Substitutions in a minibinder against a bacterial DUF1844 protein

The target was a bacterial DUF1844 domain-containing protein.

Target sequence: MSEEEQARIREEEAARRAAAAEAAAEARSTGPEAPLPEITFTAFIISLTSSAFIHLGDMPDPATGEIHKNLPLAKQTIDLLGLLREKTRNNLAEEEEKLFDHLLYDLRMRYVKETR

Starting binder sequence: SAAKARRIKRHAEIKKFGEEVLALINKAIKEFSKSGSPKDQAKVGLLKLIRKQVKKYQKAFNKAPADMNAASADTYDRLFYEALVVAIMVIRSQ

Computed backbone of the complex, before any changes:
């Protein structure tokens, strides 16, 4: 490996570290904190559902703006939702139950279509 | 900074996407309400619940200070986007 190639690799690594350091500094910015929205059970289920659906590859990941299909992670998240559905049986309002059942059914159907 | 510029651009894109998806939700509710299909009728109630959550997050998203720190900005963007994604999933569902 030439001296020039080694220098290029070091430059690329330094640029990557500088970009990571800039992102970390921005994450710790001194701008004002805003009050976070209230998290309800409905909001929580919506959040998990969106995560699974994004990993099925139909919508971009909000962090990167890119589509990243990750079927193992989608399945894990769907299975978690299934566990939560059973753990909450007889403890949900009717609206919450209908929403949860519909979202979980849609995710499972979508997953089956992706896995052949 | 470049990271701040990317975050501001993403925030603006999510704002526009949110307006577009809310229009789709409203249109879908009207169309499904007129449908004879039991599946479409079941979606009306669900989309109304999701729309309520979307509007709550849109209001918080729009009121957030433009100069808020990165962690707060990312949280508002993510919560709003997640609700929009679920709305699209329900609209498209079989």
């Amino acid at each position: 490996m030439s001296e020039e190639e080694q220098a290029r690799i070091r430059e690329e690594e330094a640029a990557r570290r500088a970009a990571a350091a800039e992102a970390a500094a921005e994450a710790r910015s001194t701008g004002p904190e805003a009050p976070l929205p209230e998290i309800t059970f409905t909001a929580f289920i919506i959040s998990l559902t969106s995560s699974a659906f994004i990993h099925l590859g139909d919508m971009p990941d909000p962090a990167t703006g890119e589509i990243h299909k990750n079927l193992p992670l989608a399945k894990q998240t769907i299975d978690l939702l299934g566990l939560l559905r059973e753990k909450t049986r007889n403890n949900l309002a009717e609206e919450e139950e209908k929403l949860f059942d519909h979202l979980l059914y849609d995710l499972r159907m979508r997953y089956v279509k992706e896995t052949r | 900074s470049a990271a701040k510029a990317r975050r501001i651009k993403r925030h603006a894109e999510i704002k526009k996407f949110g307006e577009e998806v809310l229009a789709l939700i409203n249109k879908a509710i009207k169309e499904f309400s007129k449908s004879g299909s039991p599946k479409d009728q079941a979606k009306v109630g669900l989309l109304k619940l999701i729309r309520k959550q979307v509007k709550k997050y849109q209001k918080a998203f729009n009121k957030a200070p433009a100069d808020m720190n990165a962690a707060s900005a990312d949280t508002y963007d993510r919560l709003f986007y997640e609700a929009l994604v679920v709305a699209i999933m329900v609209i498209r569902s079989q």

All structures and outcomes described here are predictions from a structural model, plausible but untested by experiment.

The first candidate, A71→Q, left predicted binding unchanged. Position 71 lay near the start of the binder's third helix, and neither alanine nor the longer, polar glutamine made a lasting contact with the target. The starting design remained the reference.

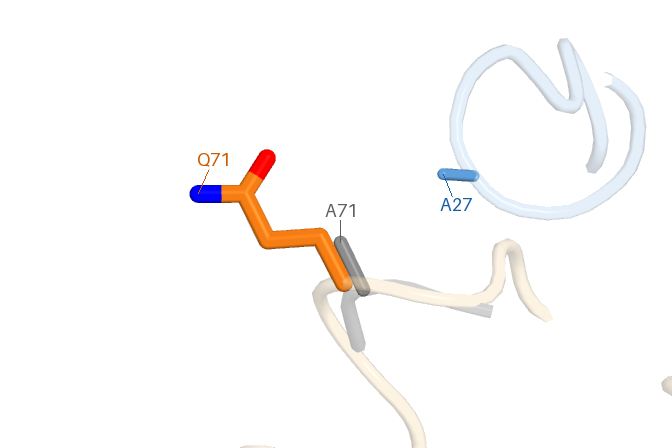
A71→Q beside target A27, with the old side chain in gray, the new one in orange and the target in blue. These views use one predicted model apiece and draw its polar contacts as dashes; the description keeps to bonds found in a majority of the models.

A60→S/S93→T also ranked level with the reference. In the second helix, A60 had grazed target P37, and serine lost that slight contact. Near the binder's C terminus, S93 had hydrogen-bonded to target D106, whereas threonine only rested against it. Binder M89 also traded target T49, L103 and L107 for D58. These rearrangements had little net effect, and the pair was not kept.

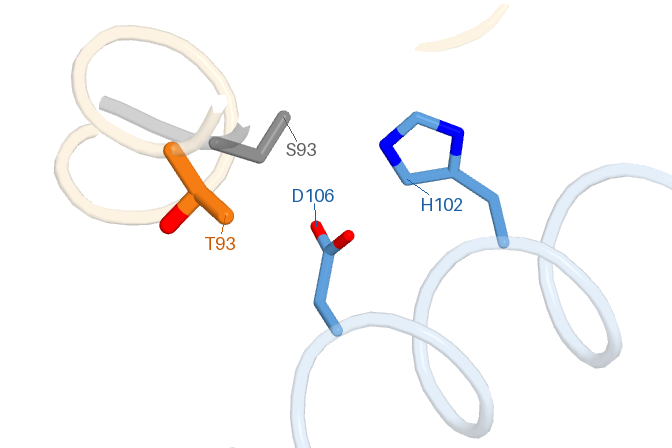
S93→T with target H102 and D106.

With I50→S, predicted binding was reduced. The isoleucine, in the second helix, had lain against target L99, and the small, polar serine reached no partner. Elsewhere, binder Y76 lost contact with target A34, and binder S93 lost its hydrogen bond to target D106. The likeliest reading was that position 50 needed hydrophobic bulk, either to cover the target's nonpolar surface or to hold the surrounding interface in place.

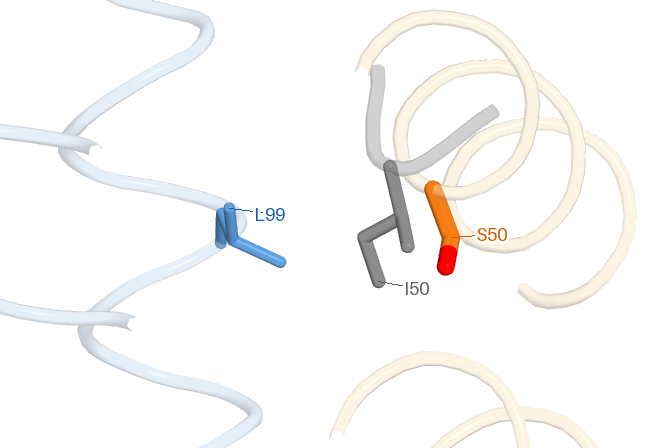
I50→S with target L99.

The calculation was indifferent to N69→S/R78→H. In the loop before the third helix, N69 had touched target G31 and formed a backbone-to-backbone hydrogen bond with P32. Serine bonded to target E33 instead, as did binder S72, which let go of the target's A34 backbone. In the third helix, position 78 exchanged a marginal contact with target S47 for an equally marginal one with P62. One set of polar contacts appeared to stand in for another, and the reference stayed as it was.

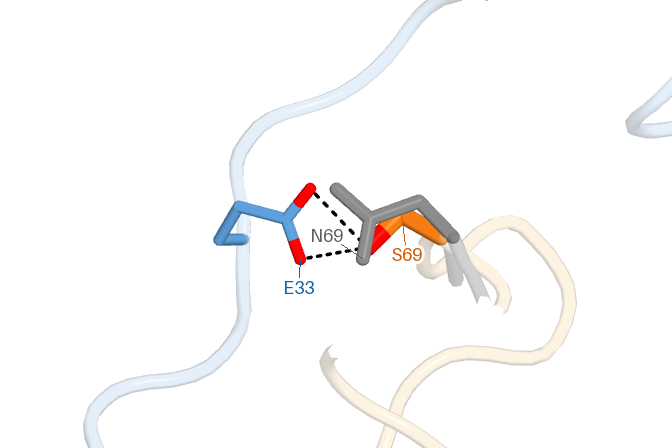
N69→S with target E33, the old binder superposed on the new pose.

L46→F produced neither a predicted gain nor a loss. From the second helix, the leucine had met target K98, L99 and H102, and phenylalanine met the same residues. Binder V85 lost target F53, while binder M89 moved from target T49 and L103 toward D58. There was evidently room for an aromatic ring at position 46, but the extra hydrophobic surface brought no net benefit.

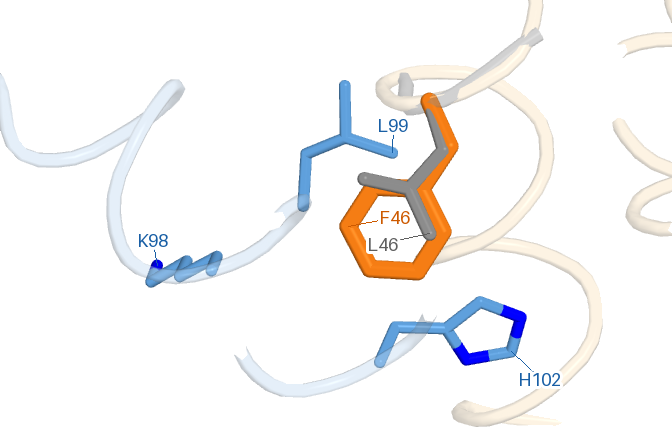
L46→F with target K98, L99 and H102.

For N69→S/E82→N, the modelled interaction was about as strong as in the reference. S69 and S72 of the binder again turned to target E33. In the third helix, E82 had sat against target S47 and S50 and hydrogen-bonded to S47, while the shorter, neutral asparagine bonded to both. An amide is a natural partner for serine hydroxyls, but the added bond came alongside lost contacts with target P32, A34 and D106, and the pair was not carried forward.

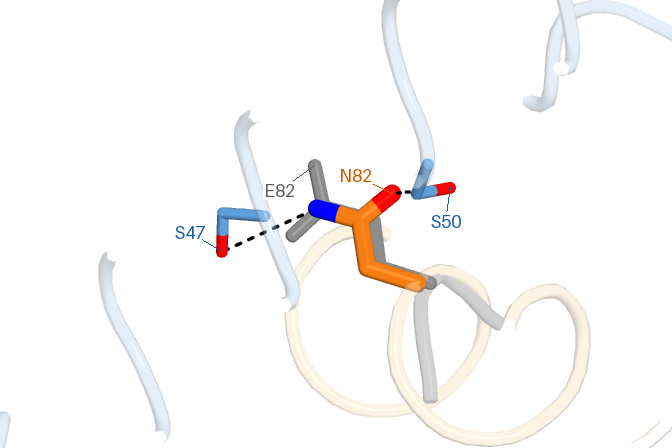
E82→N with target S47 and S50.

D77→H/E82→Q made no appreciable difference to the ranking. Both positions were in the third helix, and 77 stayed clear of the target with either residue. Q82 reproduced the contacts of glutamate, including the hydrogen bond to target S47, which suggested that the serines did not require a charged partner. Binder R7 gained bonds to the target backbone at A27 and T30. Binder I50 lost touch with target L99, so that contact alone might not account for the earlier penalty of serine at 50.

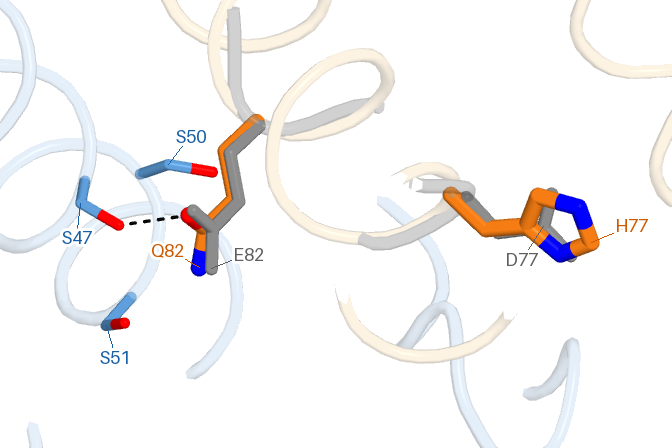
E82→Q and D77→H, with target S47, S50 and S51.

Predicted binding was unchanged by A2→K. At the start of the first helix, the backbone of A2 had hydrogen-bonded to target E22. Lysine could in principle have paired with that glutamate, but it formed no persistent contact and the backbone bond disappeared. This end of the binder seemed to contribute little.

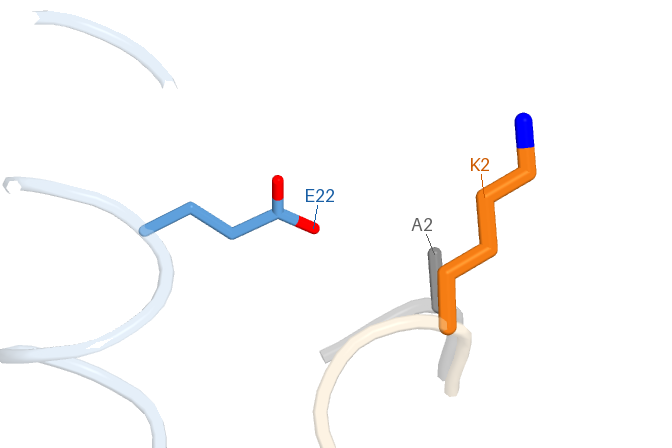
A2→K with target E22.

K43→Y/R92→Q was disfavored by the calculation. K43, in the second helix, had only brushed target H102, and tyrosine made no regular contact. R92, at the end of the third helix, had been loosely associated with target F53, D58 and M59, and glutamine was just as loosely associated with F53 and R110. Such faint contacts did not explain the result. Removing two positive charges, one near D58, may have been costly against an acidic target, but the effects of the two substitutions could not be separated.

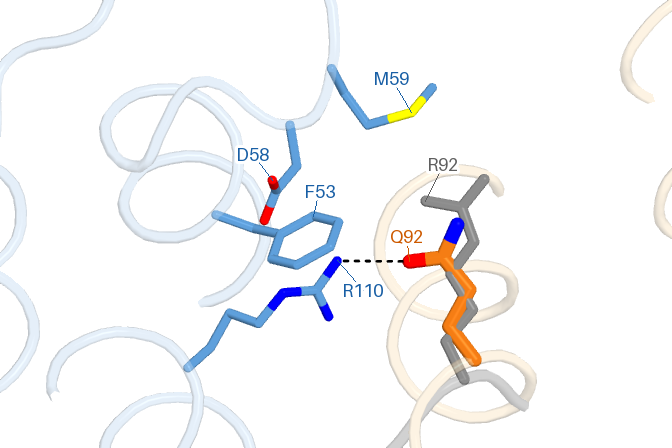
R92→Q with target F53, D58, M59 and R110.

L46→D gave a predicted gain. Aspartate kept the leucine's contacts with target L99 and H102, gave up K98, and added a hydrogen bond to H102. Binder L49 also reached target T42, and binder Q53 reached A43. The shifts at binder V85 and M89 matched those seen with phenylalanine, so they were unlikely to be the cause. Since a larger hydrophobe had changed nothing, the gain plausibly came from giving the histidine a short polar partner. This candidate became the reference.

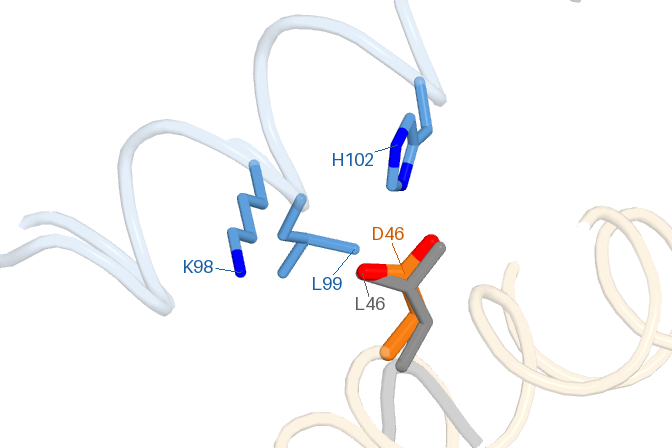
L46→D with target K98, L99 and H102.

H11→K ranked about the same as this new reference. Neither side chain engaged the target from this position in the first helix. A few contacts elsewhere dropped out, including the hydrogen bonds from binder A2 to target E22 and from binder S72 to target A34, without a noticeable cost. Histidine was retained.

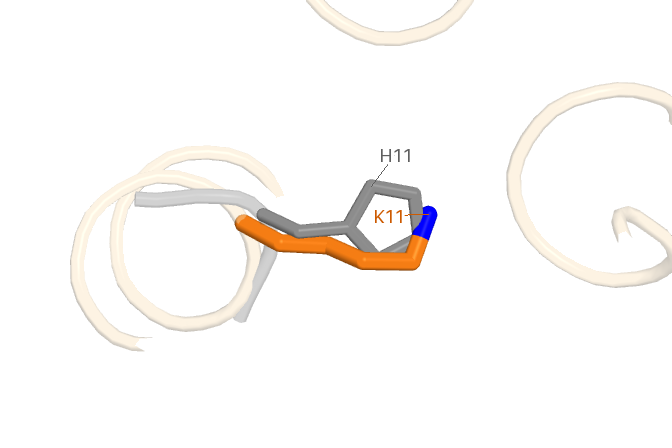
H11→K, with no target residue close enough to be drawn.

E82→N/Q94→N was neutral in the calculation. N82 once more hydrogen-bonded to both target S47 and S50, and neighboring binder Y81 gained a contact with target I54. The C-terminal residue, 94, had no partner before or after. For a second time, an extra hydrogen bond at position 82 came without a better ranking, and the pair was set aside.

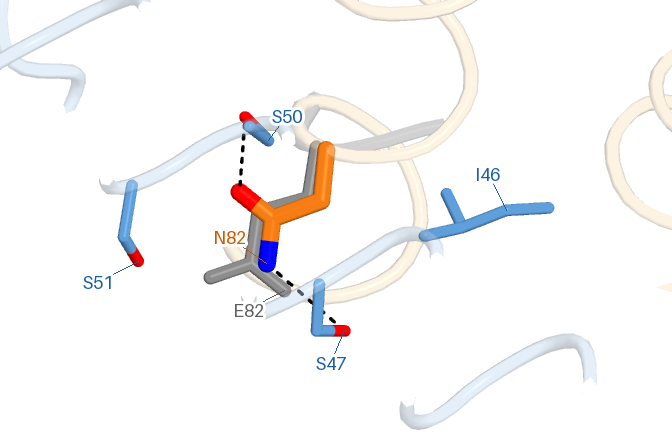
E82→N with target I46, S47, S50 and S51.

S72→A did not move predicted binding either way. The serine, early in the third helix, had hydrogen-bonded to the backbone of target A34. Alanine has no hydroxyl and only skimmed target A34 and L36. The bond therefore looked dispensable, perhaps because water can satisfy an exposed loop backbone about as well. The reference kept its serine.

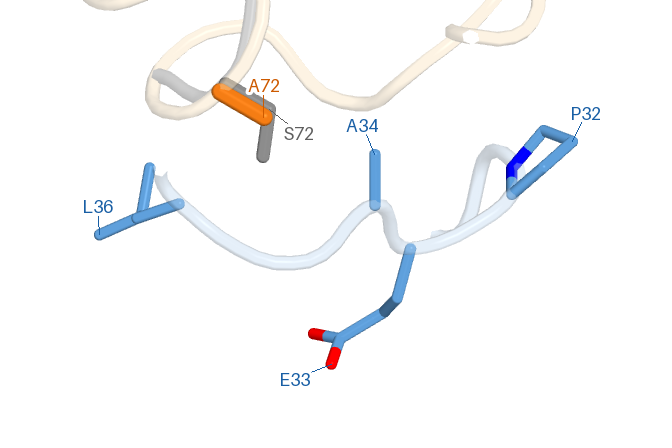
S72→A with target P32, E33, A34 and L36.

The ranking held steady with A28→G/A70→P. Binder position 28, in the first helix, was away from the target with either residue. At position 70, proline kept the alanine's glancing contacts with target E26 and S29, and it sat at the start of the third helix, where its ring is usually easy to accommodate. The hydrogen bonds from binder A2 and S72 were lost again, and neither substitution was adopted.

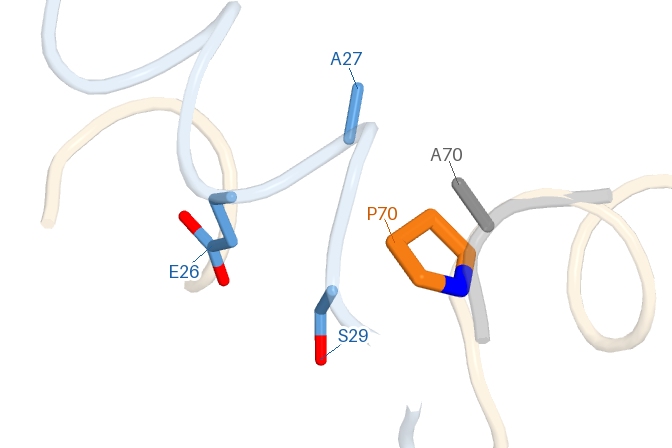
A70→P with target E26, A27 and S29.

With E82→N/I88→T, the modelled interaction got stronger. N82 still lay against both target serines but now hydrogen-bonded to S50 rather than S47. Further along the third helix, threonine at 88 made only the slight contact with target M59 that isoleucine had made. The wider changes were elsewhere: binder L49, Q53 and Y57 gained target E96, T40 and A43 respectively, Q53 through a hydrogen bond, while the first helix lost contacts with target E22, E26 and M59. This suggested a reseating that favored the second helix. E82→N had been part of two neutral pairs, but I88→T was never tested alone, so the gain could have come from threonine or from the combination. Both substitutions entered the reference.

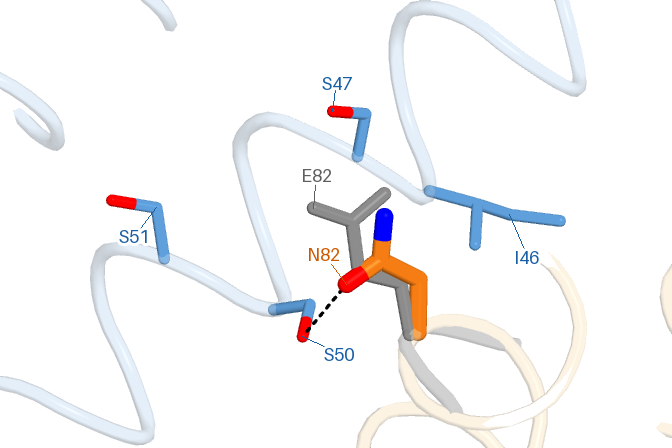
E82→N with target I46, S47, S50 and S51.

R7→E ranked on a par with that reference. The arginine, in the first helix, had rested against target T30. Glutamate hydrogen-bonded to target S29 and to the backbone of T30 and G31, while binder A70 lost its contacts with target R28, including a backbone hydrogen bond. The charge reversal appeared merely to redistribute contacts along this stretch of the target, and arginine was kept.

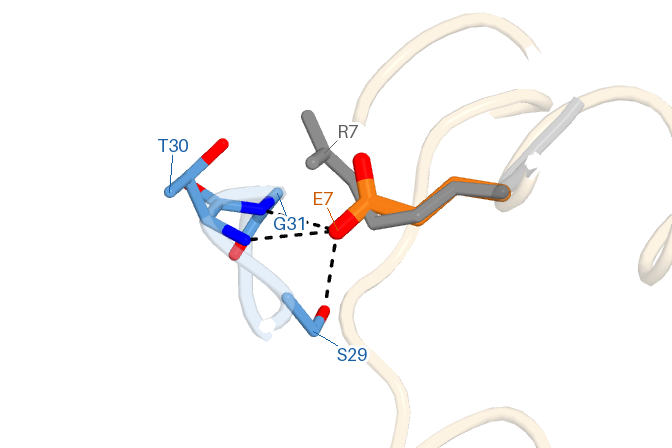
R7→E with target S29, T30 and G31.

The best design overall carried L46→D/E82→N/I88→T. It ranked far better than the starting design, and its interface was predicted with confidence.

Final binder sequence: SAAKARRIKRHAEIKKFGEEVLALINKAIKEFSKSGSPKDQAKVGDLKLIRKQVKKYQKAFNKAPADMNAASADTYDRLFYNALVVATMVIRSQ

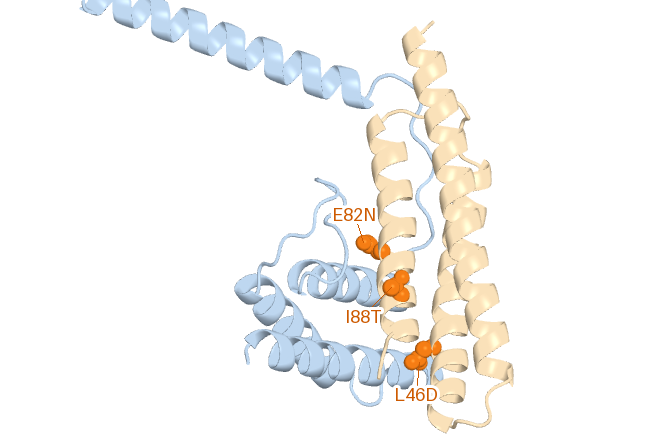
The final complex, with the target in pale blue, the binder in pale orange and the side chains that differ from the start as orange spheres.

Taken together, the predictions favored a nonpolar core with polar residues placed to meet specific partners. In the final model, binder V85, V86 and M89 covered the target's helical surface around I46, T49, F53, I54, L103 and L107, with binder L49 and I50 alongside. Only position 50 among these was substituted, and there the calculation preferred isoleucine to serine. Binder Y57, Y76 and L79 surrounded target P37, while binder residues 69 to 71 held the target's R28 to P32 stretch largely through backbone hydrogen bonds. Among the polar positions, the clearest preference was for aspartate at 46, facing target H102, over leucine or phenylalanine. Position 82, facing target S47 and S50, accepted an acid or an amide, and asparagine there was favored only in company with threonine at 88.

The predictions argued against a small polar residue at binder position 50 and against replacing K43 and R92 together with tyrosine and glutamine. They offered no reward for the substitutions tried in the first helix, at the C terminus or around the start of the third helix, where hydrogen bonds came and went with little effect on predicted binding.